# A minibinder for a Paenibacillus LytTR-type domain

The target is an HTH LytTR-type domain-containing protein from Paenibacillus.

Target sequence: MLQVSSAAPSRNVYEEFNPKLDAYYFKIGDYGLISFHGRNYTIKKRMSSADKAKLLSDSSFYRLTSNFYVNLDKITHIENQALYFKDKISGDKCIPVSRRTQEQIRRLLIKMNHIAI

Starting binder: MTDSEFDDALEAAADKAIRAIAAANPDLLRRIEEIRVYFSKPVIDDGDVAVLVYDEDGDPRWGAVFDPNGELLREFLDPDDIEAFEREVRRAQ

In silico complex, binder last:
Amino acid sequence: MLQVSSAAPSRNVYEEFNPKLDAYYFKIGDYGLISFHGRNYTIKKRMSSADKAKLLSDSSFYRLTSNFYVNLDKITHIENQALYFKDKISGDKCIPVSRRTQEQIRRLLIKMNHIAI
Amino acid sequence: MTDSEFDDALEAAADKAIRAIAAANPDLLRRIEEIRVYFSKPVIDDGDVAVLVYDEDGDPRWGAVFDPNGELLREFLDPDDIEAFEREVRRAQ
């Protein structure tokens, strides 16, 4: 099941969900479930201790709090102490951050050769 | 509604699904592998939230539609109905 759509030109999260490729951010929740947030959906997914450790150590995810991680690969711009996750045409999801966090993330994104922010 | 308020609504719908399952089928609660929650059109009315719950074998075990205020509008318990609902939600995406 999870191997079906890896070759598609665009990602279909209903066929295969990959946190690194699809999620804007995730939150660690109750009942052993991690909540992954995308454009117009939330997917809560059970993760083994090993998969969770792999997720939490992935350099694509920046830890905002112990339970809240943002996907650096999905940030489109940073402005006015907020992280934005979407093109400007369809309206943006944004997450407010401290000035210090904003600057830390800007330095990381420049180092990663993502976008000029 | 702001994007933060939409995320809160999606989380609230997922929590209601978990509570409903815990009350009706506690053994299923331990087998939940994935809960998918969407604002999906044209399958549901504007502002409604679709929820699908999957077990560890990847089978859909529960489905529902909530209104913007979090009230349950529809519930799908029969496997065939859940699968039909799932197809409608997927087609809308």
């Amino acid at each position: 099941m999870l191997q079906v759509s890896s070759a598609a030109p665009s990602r279909n999260v209903y066929e295969e969900f990959n946190p690194k490729l699809d999620a804007y951010y995730f939150k660690i929740g109750d009942y052993g479930l991690i909540s992954f947030h995308g454009r117009n959906y939330t997917i809560k997914k059970r993760m083994s201790s090993a998969d969770k450790a792999k997720l939490l150590s992935d350099s694509s995810f920046y830890r905002l709090t112990s339970n809240f991680y943002v996907n650096l690969d999905k940030i489109t711009h940073i402005e006015n102490q907020a992280l934005y996750f979407k093109d400007k045409i369809s309206g943006d999801k944004c997450i407010p951050v401290s000035r210090r966090t904003q600057e830390q993330i800007r330095r990381l994104l420049i180092k990663m050769n993502h976008i000029a922010i | 509604m702001t994007d933060s308020e939409f995320d809160d609504a999606l989380e609230a719908a997922a929590d209601k699904a978990i509570r409903a399952i815990a009350a009706a089928n506690p053994d299923l609660l331990r087998r939940i592998e994935e809960i998918r929650v969407y604002f999906s059109k044209p399958v549901i009315d504007d502002g409604d939230v679709a929820v699908l719950v999957y077990d560890e074998d990847g089978d859909p075990r529960w489905g529902a539609v909530f209104d913007p205020n979090g009230e349950l509008l529809r519930e799908f318990l029969d496997p065939d109905d859940i699968e039909a609902f799932e197809r409608e939600v997927r087609r809308a995406q």

All structures and outcomes here are computed predictions, and none has been confirmed by experiment.

## The face of the first helix

L10I, in the binder's first helix, is predicted to weaken binding, so the starting design remains the incumbent. Leucine rests against target Y41 and T42, whereas isoleucine reaches only T42. Branching closer to the backbone may put the aromatic ring out of reach.

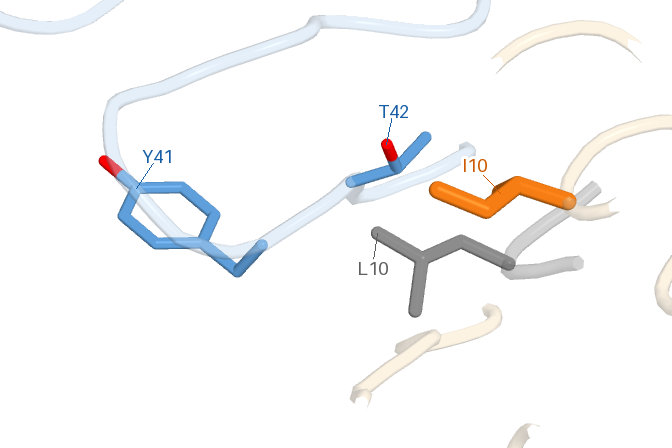
L10I beside target Y41 and T42, with the old side chain gray, the new one orange and target residues blue. In every panel, a dashed line is a polar contact in that particular model; the text counts only contacts that most of the models share.

With A14Y+Q93V, predicted affinity is far lower, and the pair is dropped. Binder A14 lies against target K44, and the binder's terminal Q93 hydrogen-bonds to target Y14. The new design has no reliable placement on the target. Crowding by tyrosine and loss of the glutamine's polar group are both plausible causes.

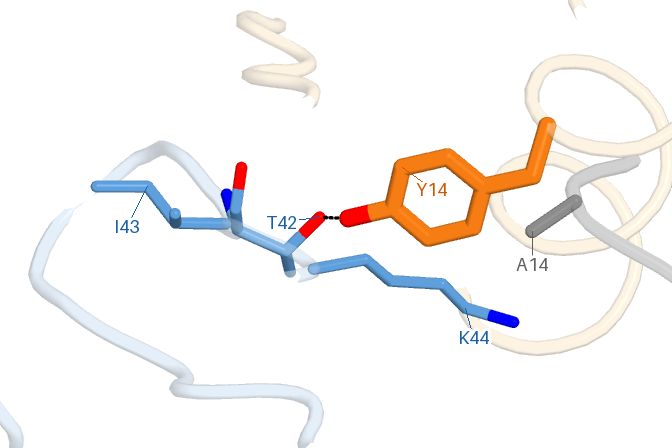
A14Y near target T42, I43 and K44.

A14E alone is predicted to weaken binding and is not kept. Glutamate might seem a natural partner for target K44, yet the complex can no longer be modelled with confidence. Together with the tyrosine result, this suggests that space matters more than charge at binder position 14.

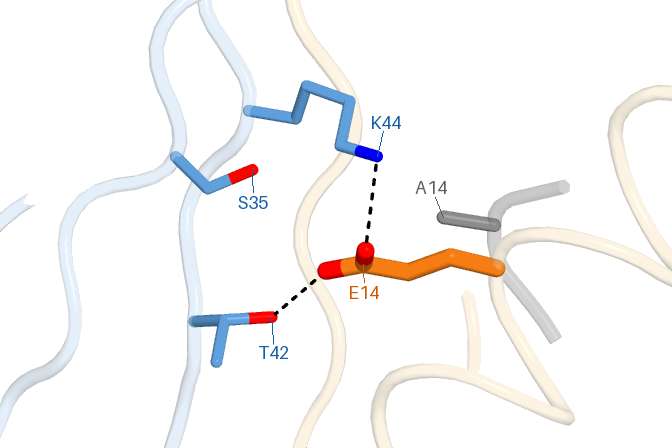
A14E near target S35, T42 and K44.

L10Q+E11H also gives lower predicted affinity than the incumbent and is discarded. The binder shifts, and its Q10 hydrogen-bonds to target T42 but loses Y41. Binder E11 has hydrogen bonds to target S35 and H37 and a salt bridge to K44; histidine keeps none of these and only grazes K44. Giving up that polar network probably contributes.

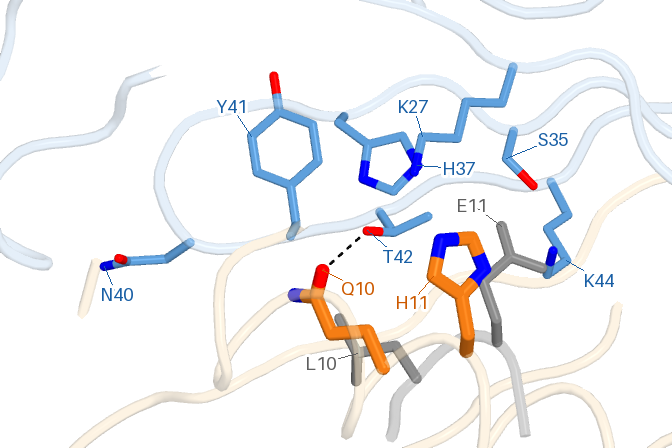
L10Q+E11H among target residues including H37, Y41, T42 and K44.

## The pairing strand and the polar side of the helix

In the binder's first strand, E34A+V37I is predicted to weaken binding, leaving the incumbent in place. Binder I37 retains the backbone hydrogen bonding to target T42 and adds side-chain contact there. A34, however, gives up the glutamate's packing against target I43, and binder R36, Y38 and Q93 stop packing against target Y14. These losses may outweigh the added contact.

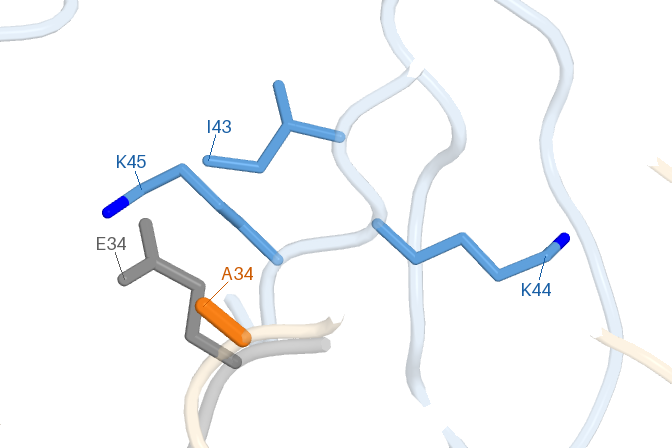
E34A beside target I43, K44 and K45.

Predicted affinity is far lower for E34N+I35F, which is set aside. In the incumbent, binder E34 leans on target I43, while I35 both pairs with the backbone of K44 and touches its side chain. The altered binder finds no dependable docking position. A bulky ring could disrupt the strand pairing, although the shorter residue at 34 may share responsibility.

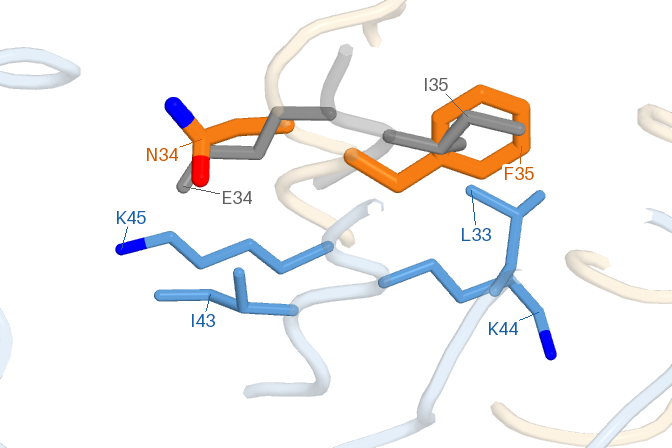
E34N+I35F near target L33, I43, K44 and K45.

Back in the first helix, D7S leaves predicted affinity about the same and is not adopted. Aspartate hydrogen-bonds to target Y25, lies against Y25 and H37, and forms a salt bridge with K93. Serine gives up the bridge but hydrogen-bonds to both Y25 and H37. A small polar group apparently serves about as well as a charge here.

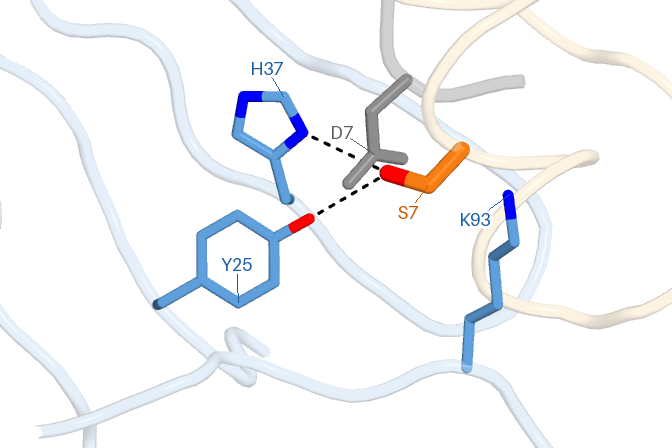
D7S with target Y25, H37 and K93.

E34D+F39M is predicted to weaken binding, and the incumbent stands. Binder D34 trades packing against target I43 for a salt bridge with K45. In the loop after the strand, F39 hydrogen-bonds to target N40 through its backbone, but methionine hardly meets N40. The new charge pair seems insufficient to cover these losses.

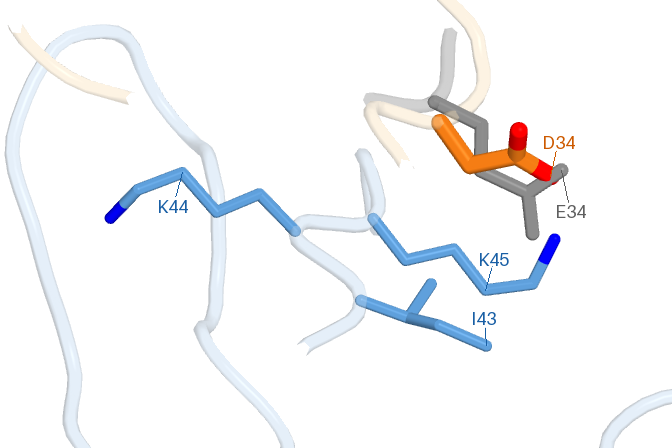
E34D beside target I43, K44 and K45.

For E11Y+R30F, predicted affinity falls far below the incumbent's, and neither change is retained. No trustworthy arrangement of the complex emerges. Binder R30, in the second helix, only skims target R46, whereas E11 engages S35, H37 and K44. Losing that carboxylate is the likelier cause, though the pair does not isolate it.

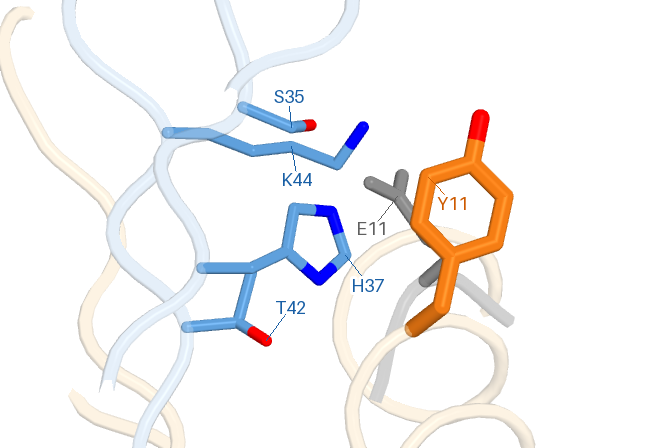
E11Y near target S35, H37, T42 and K44.

D7E+E33R is predicted to weaken binding and is also dropped. Binder E7 hydrogen-bonds to target Y25 and H37 without bridging to K93, much as serine does at no apparent cost. Binder R33 preserves the backbone pairing with target R46. It does bring positive charge to a basic stretch of the target, which may be unfavorable.

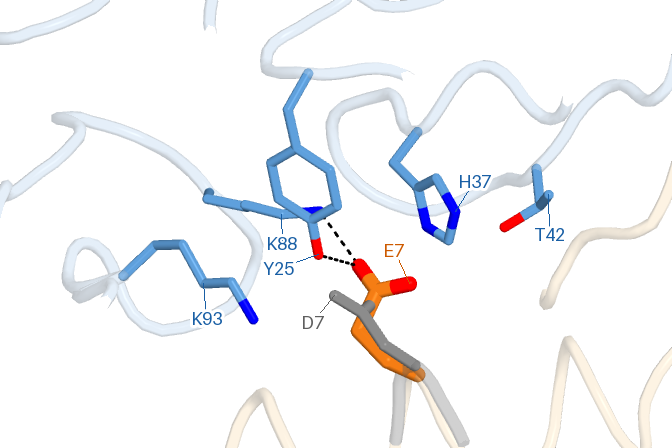
D7E among target residues including Y25, H37 and K93.

## The helix against target N40 to K44

L10R+A14G is predicted to strengthen binding and becomes the incumbent. The binder settles into a shifted position, where its R10 lies along target N40, Y41 and T42 and hydrogen-bonds to T42, despite the like charge of target K93 nearby. Unlike isoleucine and glutamine, arginine preserves the Y41 contact.

Binder G14 scarcely touches target K44, which now forms a salt bridge with binder D15. Binder S4 gains a hydrogen bond to the backbone of target C94, while F39 loses its bonds to N40. Glycine may give the helix room to reseat, but neither change can be credited separately.

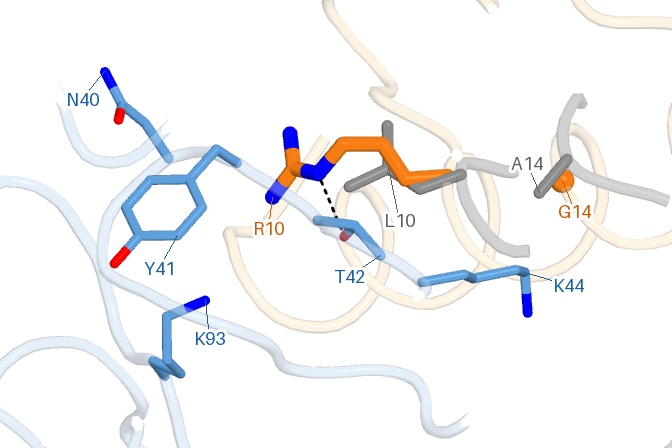
L10R+A14G with target N40, Y41, T42, K44 and K93.

## Side chains along the strand

Made on this new incumbent, E33K+E34K gives far lower predicted affinity and is discarded. Backbone pairing with target R46 survives, and binder K34 still lies against I43 and K45. However, the salt bridge that E34 makes with K45 in the incumbent is gone. Placing lysines beside the target's K44, K45 and R46 probably introduces repulsion.

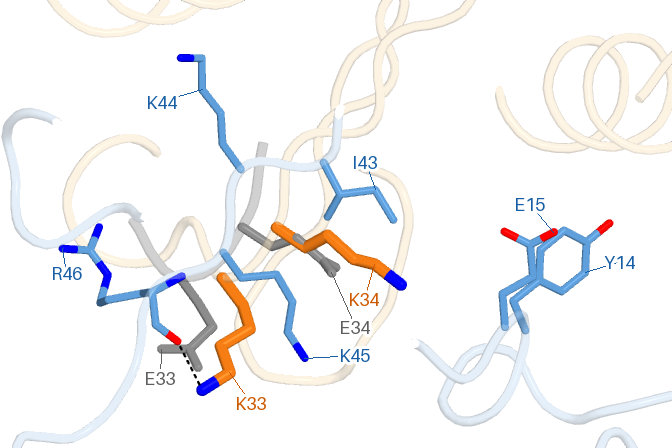
E33K+E34K near target residues including I43, K44, K45 and R46.

I32L+R36T is predicted to weaken binding and is not carried forward. Just before the strand, binder L32 reproduces the isoleucine's contact with target L33 and its backbone hydrogen bond to R46. The clearer difference is at 36, where arginine extends to target Y14 and the shorter threonine meets I43 instead. Reaching that ring may matter.

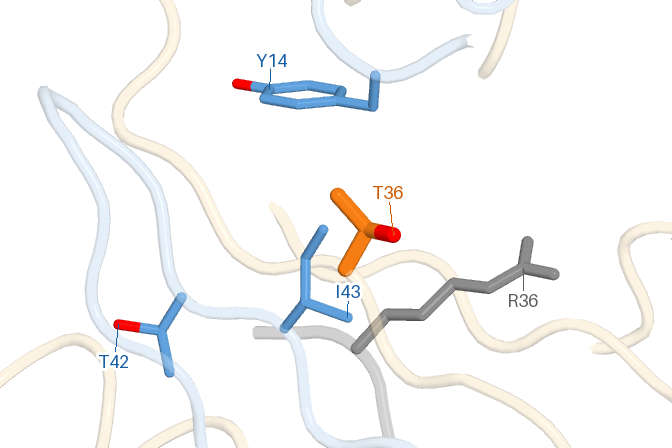
R36T near target Y14, T42 and I43.

With D7E+E34D, predicted affinity is far lower, so the incumbent holds. Both changes conserve charge, yet the binder's placement becomes uncertain. In the incumbent, binder D7 bridges to target K93 and E34 to K45. Lengthening one acid while shortening the other may spoil the fit, though no contacts are available to show how.

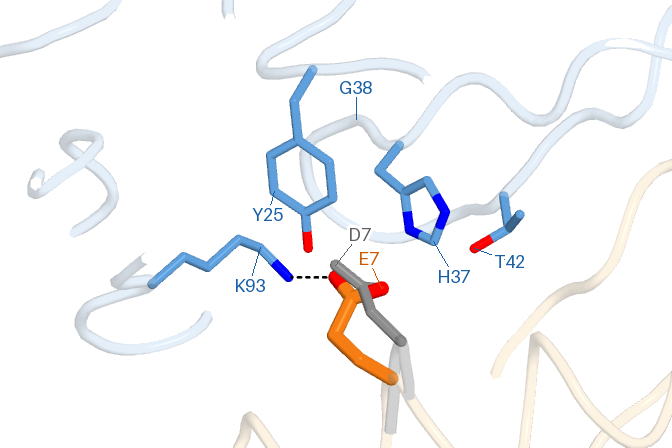
D7E among target residues including Y25, H37 and K93.

E33A+V37I is predicted to strengthen binding, and this design takes over as incumbent. Binder A33 maintains the backbone pairing with target R46, so that interaction needs no long side chain. I37 keeps its pairing with T42 and adds packing against T42 and K44, plausibly filling space that valine leaves open. V37I fares differently alongside E34A in the starting design, so its value cannot be separated from its partner change and background.

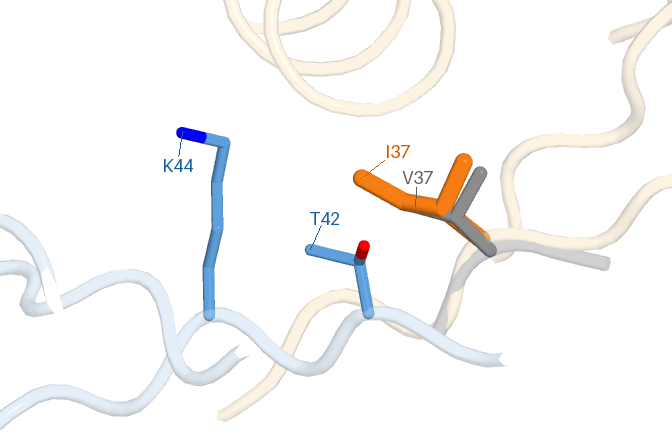
V37I beside target T42 and K44.

Predicted affinity is higher with Y38G, which is kept. The binder's tyrosine rests against target Y14, while glycine merely brushes N40 and Y41. Elsewhere, binder Q93 regains contact with Y14 and E11 forms a salt bridge with target K27, although S4 loses its bond to C94 and D7 its packing against Y25 and H37. Removing the ring may let the binder adjust, but these mixed contacts do not clearly explain the gain.

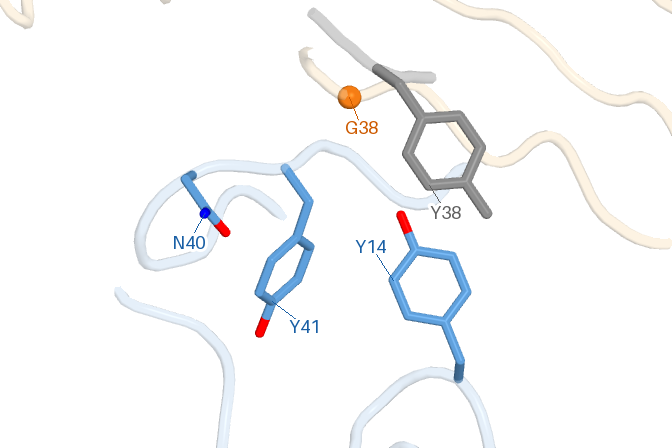
Y38G near target Y14, N40 and Y41.

## The assembled interface

The best design carries L10R+A14G+E33A+V37I+Y38G. Its interface is modelled with confidence, and its predicted affinity is far higher than that of the starting design.

Final binder: MTDSEFDDAREAAGDKAIRAIAAANPDLLRRIAEIRIGFSKPVIDDGDVAVLVYDEDGDPRWGAVFDPNGELLREFLDPDDIEAFEREVRRAQ

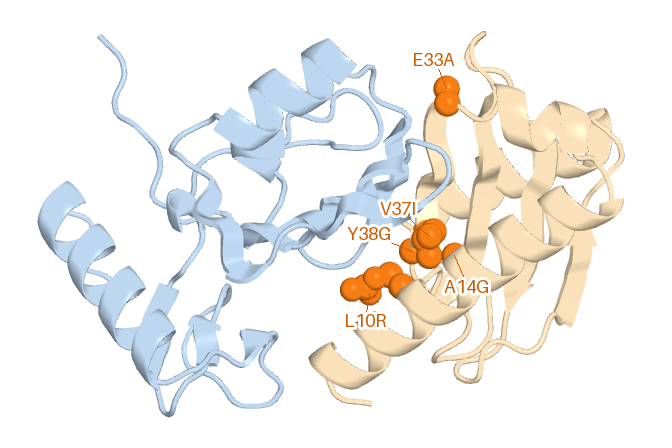
The whole final complex, with the target pale blue, the binder pale orange and side chains that differ from the start shown as orange spheres.

The predictions favor a binder strand that pairs with the target's edge, with binder positions 33, 35 and 37 bonding to the backbones of R46, K44 and T42. Alanine suffices at 33, and isoleucine suits 35 and 37. Glutamate at 34 reaches both target I43 and K45, and every design that replaces it has lower predicted affinity, though always with a second change. Binder R36 and Q93 cover target Y14, while glycine is preferred to tyrosine at 38.

On the first helix, the predictions favor arginine at 10, reaching target N40 and Y41, together with a minimal residue at 14. Binder D3, D7 and E11 pair with target K86, K93 and K27 respectively, although serine is tolerated at 7 in the starting design. The features to avoid appear to be larger side chains at 14, aromatic replacements at 11 or 35, and positive charge at 33 and 34 beside the target's basic strand.